# Designing a minibinder against nicotinate-nucleotide adenylyltransferase

The target is a probable nicotinate-nucleotide adenylyltransferase from Enterobacteriaceae.

Target sequence: MHEEILIAFYGGTFDPIHYGHLKSVIALSQFIKLQKVIFLLNQFPAHRPQPVASFQQRLMSIRLAISELSDSLFYLDKSECREEMPSYIVETFELLRSKYGSSIPLAFILGEDSLLTLPQWHRGLELLTLCHLLVCTRPGYDNWRVSYVNNKRWLNNRLTFDPQLIYKQPAGLIYCAPTPKLPISSSQIRERYRHGRSCRGLLPSSVQDYIDSQRLYR

Starting binder: MYTKEERNLVGKAQVLIDIMEYEGIPLNEETIREQAKKRAKYIKDEKLYERFLEILREVMEERLREDQ

Structure prediction before any mutation:
Amino acid sequence: MHEEILIAFYGGTFDPIHYGHLKSVIALSQFIKLQKVIFLLNQFPAHRPQPVASFQQRLMSIRLAISELSDSLFYLDKSECREEMPSYIVETFELLRSKYGSSIPLAFILGEDSLLTLPQWHRGLELLTLCHLLVCTRPGYDNWRVSYVNNKRWLNNRLTFDPQLIYKQPAGLIYCAPTPKLPISSSQIRERYRHGRSCRGLLPSSVQDYIDSQRLYR
Amino acid sequence: MYTKEERNLVGKAQVLIDIMEYEGIPLNEETIREQAKKRAKYIKDEKLYERFLEILREVMEERLREDQ
């Protein structure tokens, strides 16, 4: 019996990391049988605002979140989560594909909202030559699959709901999973801290303690 | 019939053709070569790159037949 290999990466700013990130990916892992998800902490595309927390603060928050969950799913690889890494995800995946070779399935995890903007990312559609996309559901995006699939071959040609297809080729598929629609965002959390409101239940308590100790988002 | 390695190239070629369609780039021999130089630089092996161009032409021709 052979082992199926899929290496999945979860990229973002994580300013801060929260349960919207963590619980969605845990659910995704159950639909596609992921054993390992590697965080990619990097800069936004050039036209996005700079993060409020520093790279090191965001990195520490991820470490604390992983440790608190005691989950064997999430990893933070220092060599793949460095500040000097390319700021565009496609360039990161060019490096990852060179590192892991041409045959191993690689995947990038994102939300439905991000998927719909993929053509506008820096060389965004080229990402599909380098990896699969694993898509988590988001509130407010219930109707896009019917309308969008009918209109766009870049999405229509590779959208799948069968997780077994992801393991059969190295890149190029878009897998959508019915993950929980958690109404939690980093901007919501930053706004709550700005107004002295509790963030209990929105992110791990160790991350909350760290945010307080660093006087972040005030 | 494509080998396993060539099937990976077919997938890459299909994405490139879909990108060209999305951006409104006409499909012909000149444009696919131009786009490959631009978007498939990561294929560094010269023989593999030449094979990719052959596959890319085949995928383009199949797409053009489908649209008739």
């Amino acid at each position: 019996m052979h082992e199926e290999i899929l290496i999945a990466f979860y990229g973002g700013t994580f300013d801060p990391i929260h349960y919207g990130h963590l619980k969605s990916v845990i659910a995704l892992s159950q639909f596609i049988k992921l054993q390992k998800v590697i965080f990619l902490l990097n800069q936004f595309p050039a036209h996005r605002p700079q993060p409020v927390a520093s790279f090191q603060q965001r990195l520490m928050s991820i470490r604390l979140a992983i440790s608190e969950l005691s989950d064997s799913l999430f990893y933070l690889d220092k060599s793949e989560c460095r500040e000097e890494m390319p700021s565009y995800i496609v360039e990161t995946f060019e490096l990852l594909r060179s590192k892991y070779g041409s045959s191993i399935p690689l995947a990038f995890i994102l939300g439905e909202d991000s998927l719909l903007t993929l053509p506008q990312w820096h060389r965004g559609l080229e990402l599909l030559t380098l990896c699969h996309l694993l898509v988590c559901t988001r509130p407010g995006y219930d109707n896009w699959r019917v309308s969008y699939v009918n209109n766009k071959r870049w999405l229509n040609n590779r959208l799948t709901f069968d997780p077994q297809l992801i393991y059969k080729q190295p890149a190029g598929l878009i897998y959508c999973a019915p993950t929980p629609k958690l109404p939690i965002s980093s901007s919501q959390i930053r706004e709550r801290y700005r107004h002295g409101r509790s963030c209990r239940g929105l992110l791990p308590s160790s991350v909350q303690d760290y945010i307080d100790s660093q006087r972040l988002y005030r | 019939m494509y080998t396993k390695e060539e099937r990976n190239l077919v997938g890459k070629a299909q994405v490139l053709i879909d990108i060209m369609e999305y951006e409104g780039i006409p499909l012909n021999e000149e444009t696919i070569r131009e786009q490959a130089k631009k978007r498939a630089k990561y294929i560094k092996d010269e023989k593999l790159y030449e094979r990719f161009l052959e596959i890319l032409r085949e995928v383009m021709e199949e797409r053009l037949r489908e649209d008739q």

All structures and binding changes here are computed predictions, not measurements.

## The middle of the binder's first helix

Q: What happens to binding of the target when the starting binder carries Val15Ala?

A: Binding is predicted to deteriorate sharply. Val15, on the first helix, rests against the target's Leu128 and Thr129. With alanine, the binder cannot be placed reliably. Losing two methyl groups probably leaves this patch underfilled. The starting design remains the incumbent, the best so far.

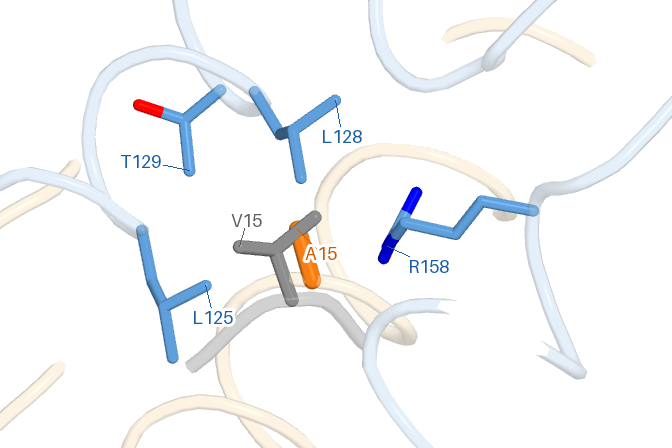
Val15Ala, with the old side chain in gray, the new one in orange, and target Leu125, Leu128, Thr129 and Arg158 in blue. These views use one predicted model apiece and draw its polar contacts as dashes; some don't hold up in repeat predictions, and the text doesn't count them.

Q: Is binding increased, decreased or unchanged when Asn8Arg accompanies Val15Ala?

A: Predicted binding is decreased. Asn8, earlier on the same helix, lies against target Pro170, and the double mutant has no dependable docked position. The drop is milder than with Val15Ala alone, so arginine may compensate a little, but no contacts show how. Neither mutation is kept.

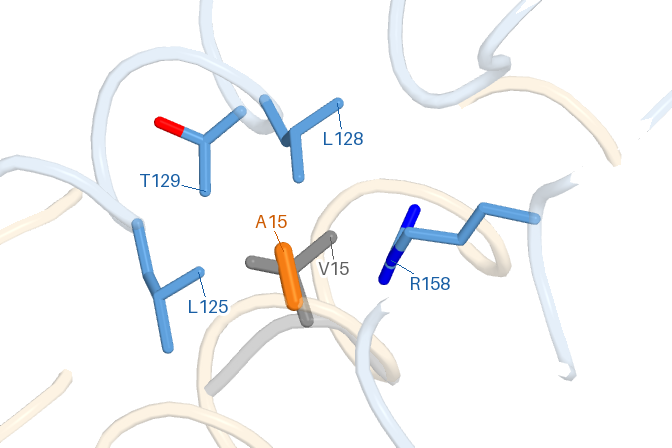
Val15Ala in the double mutant, with target Leu125, Leu128, Thr129 and Arg158.

Q: Does Ile19Leu strengthen or weaken the complex?

A: It greatly weakens the modelled complex and is discarded. Ile19, a turn beyond Val15, fits against target Leu125 and Glu126, whereas leucine leaves the binder's placement uncertain. The two side chains are equally large and similarly hydrophobic but branch at different carbons, which suggests that this site is sensitive to shape.

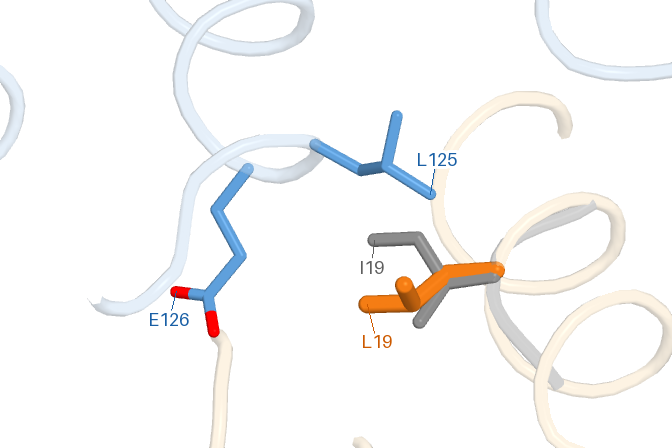
Ile19Leu, laid onto the earlier design's pose, beside target Leu125 and Glu126.

## The binder's loop and the flanks of the interface

Q: What happens to binding when the binder carries Lys12His and Tyr42Arg?

A: Binding is expected to improve. On the first helix, histidine keeps lysine's contact with target Thr129. In the binder's loop, Tyr42 only grazes target Glu94 and Thr129, while arginine, a long and flexible donor, hydrogen bonds to the Thr129 backbone. Binder Val15 also gains contact with target Arg158, and binder Tyr22 loses target Lys152. The new bond may help, but this trial cannot divide the credit. Both mutations enter the incumbent.

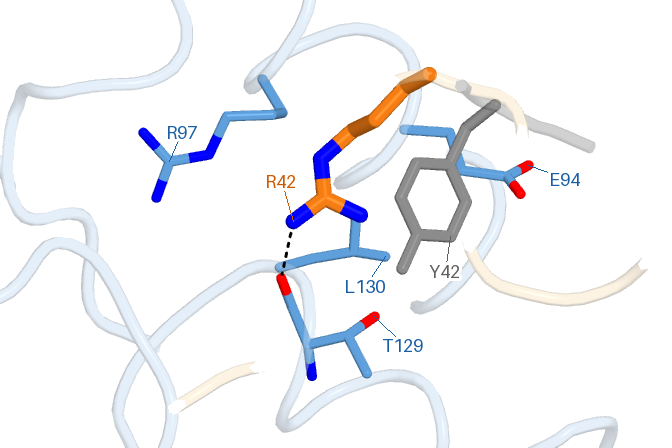
Tyr42Arg with target Glu94, Arg97, Thr129 and Leu130.

Q: Do Tyr22Ile and Asp67Glu leave binding increased, decreased or unchanged?

A: About unchanged, by prediction. Tyr22, on the first helix, touches target Pro119, Leu125 and Trp154, and the smaller isoleucine retains only Trp154. On the third helix, position 67 gives up its salt bridge to target Arg153, but binder Glu66 forms one instead, perhaps covering the loss. The incumbent stands.

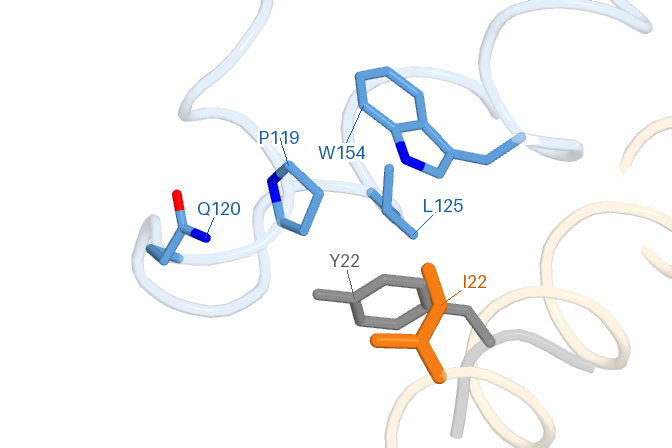
Tyr22Ile with target Pro119, Gln120, Leu125 and Trp154.

## The early turns of the first helix

Q: Does Gly11Asn strengthen or weaken the complex?

A: It is predicted to strengthen it. Glycine, lacking a side chain, scarcely reaches target Arg158. Asparagine hydrogen bonds to that residue, and binder Arg42 gains a hydrogen bond to target Thr129. An amide oxygen is a natural acceptor for arginine, which plausibly contributes to the gain. Asn11 is carried forward.

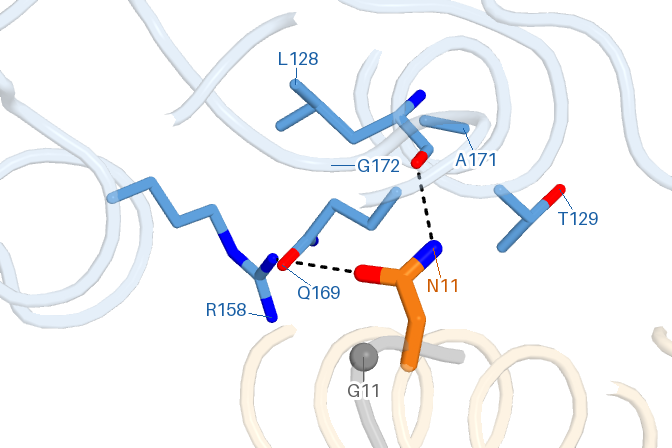
Gly11Asn with target Leu128, Thr129, Arg158 and Gln169.

Q: What happens to binding with Asn11Trp at that same position?

A: Computed binding stays roughly level. The bond to target Arg158 goes, but the broad indole ring spreads over target Thr129 and the loop from Gln169 to Gly172. Binder Asp18 picks up target Asn157, while binder Arg42 loses a hydrogen bond to target Thr129 and its contact with Leu130. New packing seems to offset the losses. The incumbent keeps asparagine.

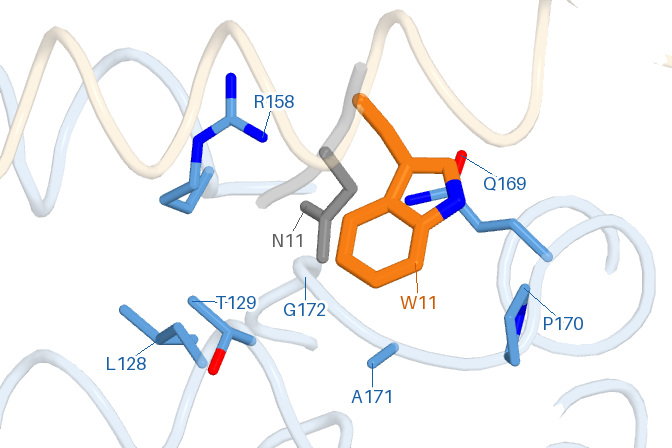
Asn11Trp with target Thr129, Arg158, Gln169, Pro170, Ala171 and Gly172.

Q: Is binding increased, decreased or unchanged by Asn11Leu?

A: Greatly decreased, in the prediction, so Asn11 stays. No trustworthy arrangement of the complex emerges. A reasonable inference is that leucine offers neither asparagine's hydrogen bond to target Arg158 nor tryptophan's wide, flat surface.

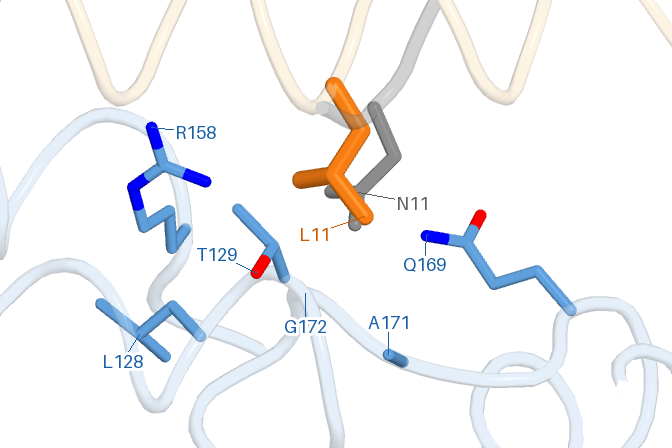
Asn11Leu with target Leu128, Thr129, Arg158 and Gln169.

Q: Does Asn8Ile strengthen or weaken the complex?

A: It strengthens the predicted complex, and Ile8 joins the incumbent. Both residues lean on target Pro170, so a change of partners does not explain the result. Proline's ring is largely hydrocarbon, and a nonpolar side chain probably suits it better than an amide.

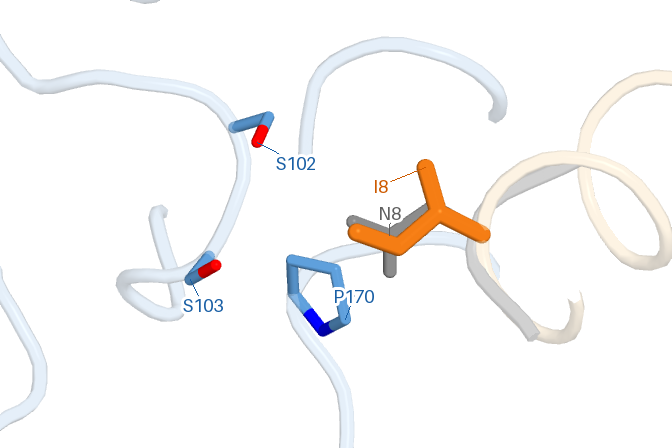
Asn8Ile with target Ser102, Ser103 and Pro170.

## The third helix and the contact face of the first

Q: What happens to binding when the binder carries Glu50Lys?

A: Binding is expected to stay about level. Position 50 lies on the third helix, where neither side chain makes lasting contact with the target. That presumably explains why even a reversed charge matters so little. The mutation is not adopted.

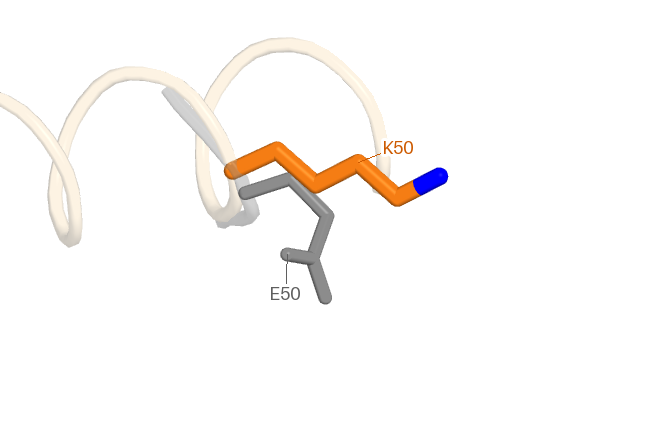
Glu50Lys, with no target residue near enough to draw.

Q: Does Val15Leu leave binding increased, decreased or unchanged?

A: Modelled binding is sharply decreased, and valine stays. Leucine touches the same target residues, Leu128, Thr129 and Arg158. However, binder Asn11 loses the hydrogen bonds it makes in the incumbent to target Arg158 and the Leu128 backbone. Binder Asp18 gains target Arg153 and Asn157, and binder Tyr22 gains target Trp154, without making up the difference. The longer side chain may nudge the helix out of its close fit.

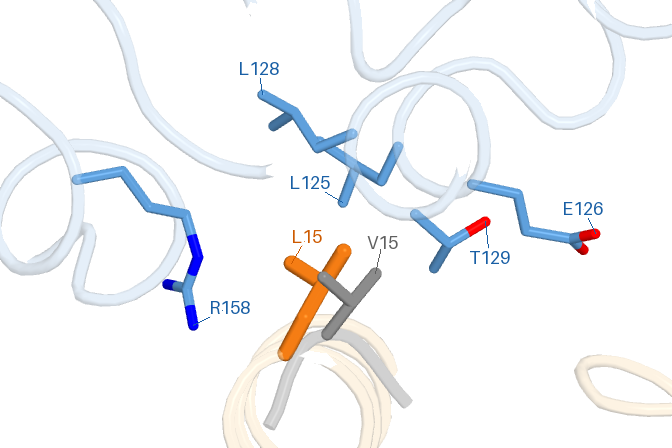
Val15Leu with target Leu125, Glu126, Leu128, Thr129 and Arg158.

Q: Does Asp18Gly strengthen or weaken the complex?

A: It is predicted to do neither to any clear degree. Asp18, on the first helix, sits against target Trp154 and forms a salt bridge with target Arg158, and glycine keeps neither interaction. Binder Tyr22 now meets Trp154, while binder Glu21 stops packing against target Arg153. The lost salt bridge may be worth little, as is common when water competes for the charges. The incumbent retains Asp18.

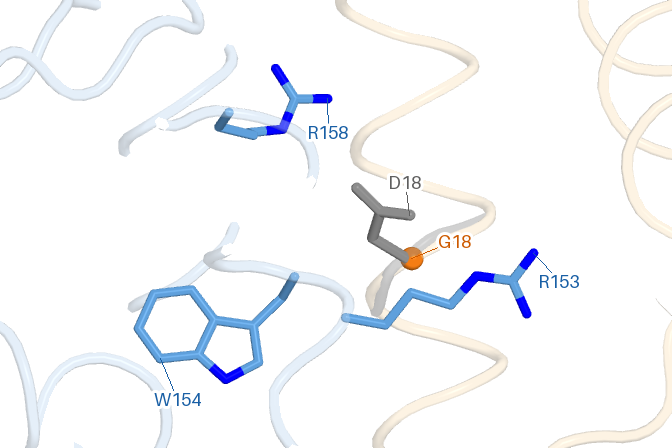
Asp18Gly with target Arg153, Trp154 and Arg158.

## Around the target's Arg153

Q: What happens to binding when Glu21Asp is paired with Asp45Glu?

A: Predicted binding holds about level. Glu21, on the first helix, lies along target Arg153 in a salt bridge, whereas the shorter aspartate hardly reaches it. Binder loop position 45 has no stable target partner either way. This salt bridge also looks dispensable, and neither mutation is carried forward.

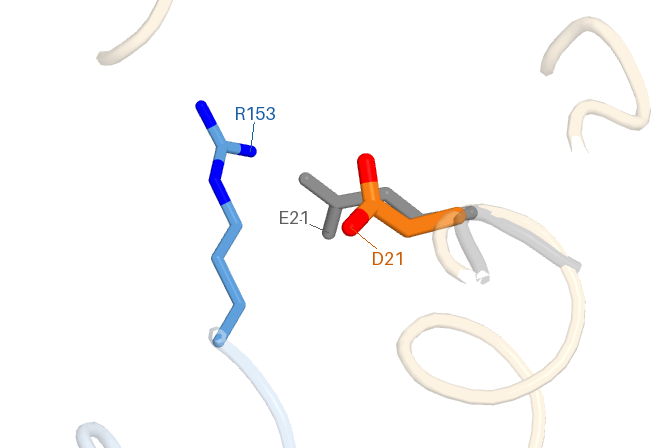
Glu21Asp beside target Arg153.

Q: Is binding increased, decreased or unchanged with His12Phe and Arg63Lys?

A: Computed binding is decreased, so the incumbent stands. Phenylalanine still touches target Thr129 but lacks histidine's polar nitrogens. On the third helix, lysine loses arginine's packing against target Arg153 while keeping a positive charge near it. Binder Asn11 also loses its bond to the target's Leu128 backbone, although binder Ile8 and Asp18 gain target Ser103 and Asn157, respectively. Either mutation, or both, could be responsible.

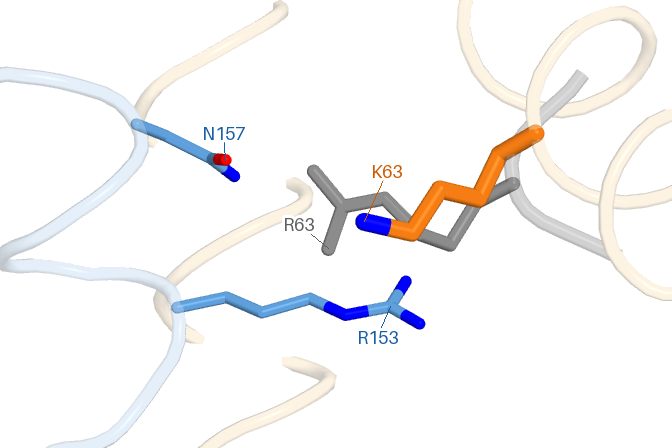
Arg63Lys with target Arg153 and Asn157.

## Along the target from Pro119 to Leu130

Q: Does Val15Ala strengthen or weaken the complex now that the binder has Ile8, Asn11, His12 and Arg42?

A: It weakens the predicted complex severely and is dropped. Valine here contacts target Leu128, Thr129 and Arg158, and alanine again leaves the binder without a convincing placement. Gains elsewhere apparently cannot replace this packing. Since leucine also fares badly, the site seems to need something of valine's size and shape.

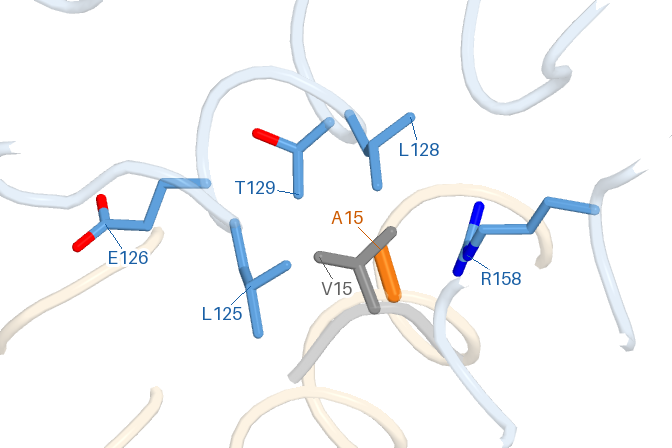
Val15Ala with target Leu125, Glu126, Leu128, Thr129 and Arg158.

Q: What happens to binding when Arg42Tyr restores the original loop residue?

A: Modelled binding stays about level. Arginine's hydrogen bond to target Thr129 and contact with Leu130 disappear, and tyrosine finds no regular partner. Binder Ile19 and Arg39 stop packing against target Glu126, but binder His12 gains a hydrogen bond to the Thr129 backbone. Histidine may thus stand in for arginine, a reason not to credit their earlier joint gain to Arg42 alone. The incumbent keeps Arg42.

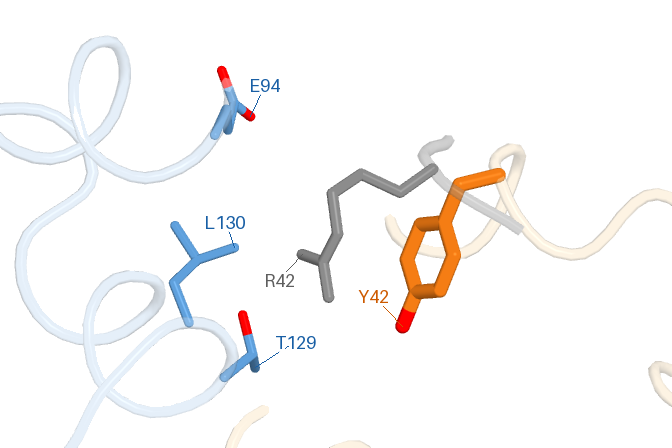
Arg42Tyr with target Glu94, Thr129 and Leu130.

Q: Is binding increased, decreased or unchanged by Tyr22Ile alone?

A: Essentially unchanged, by prediction. Isoleucine loses tyrosine's hydrogen bond to target Gln120, but keeps Pro119 and Leu125 and adds Trp154. Packing is also lost between binder Ile19 and target Glu126, and between binder Glu21 and target Arg153. As in the earlier paired trial, a smaller hydrophobic side chain appears sufficient here. Tyr22 stays.

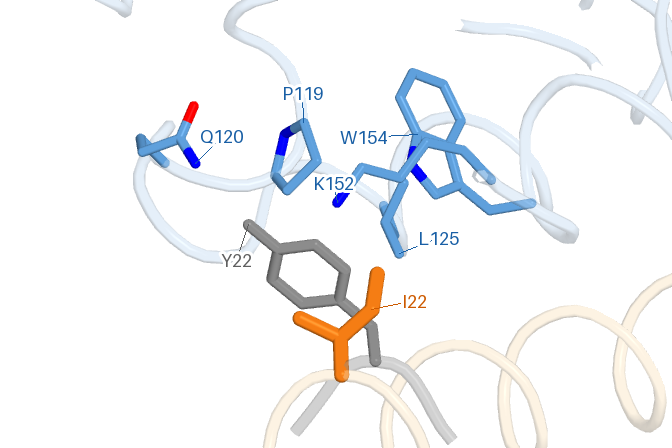
Tyr22Ile with target Pro119, Gln120, Leu125, Lys152 and Trp154.

## The whole interface

The best design overall carries Asn8Ile, Gly11Asn, Lys12His and Tyr42Arg. Its interface is confidently modelled, and its predicted binding is far better than that of the starting binder.

Final binder: MYTKEERILVNHAQVLIDIMEYEGIPLNEETIREQAKKRAKRIKDEKLYERFLEILREVMEERLREDQ

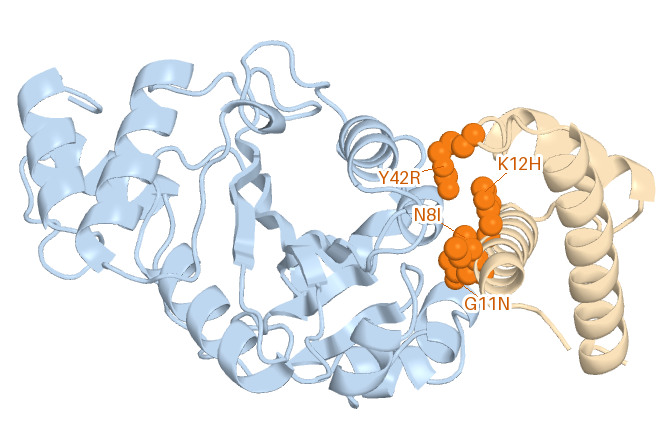
The final complex, with the target in pale blue, the binder in pale orange, and side chains that differ from the start as orange spheres.

The predictions favor a closely fitted first helix, with the beta-branched Val15 and Ile19 against the target's Leu125, Glu126, Leu128 and Thr129. They also favor nonpolar isoleucine at binder position 8, facing target Pro170, and asparagine at 11, hydrogen bonding to target Arg158 and the Leu128 backbone. Tryptophan at 11 does about as well, apparently through packing. Binder His12 and Arg42 are favored as a pair near target Thr129, though the arginine can be replaced in the final design.

The edges are more forgiving. Binder position 22 accepts tyrosine or isoleucine, and the salt bridges from binder Asp18, Glu21 and Asp67 to the target's arginines each look expendable in the variants tried.

The changes to avoid, according to the predictions, are alanine or leucine at binder position 15, leucine at 11 or 19, and His12Phe combined with Arg63Lys. At the center of this interface, hydrophobicity appears to be useful only when size and branching also match the target.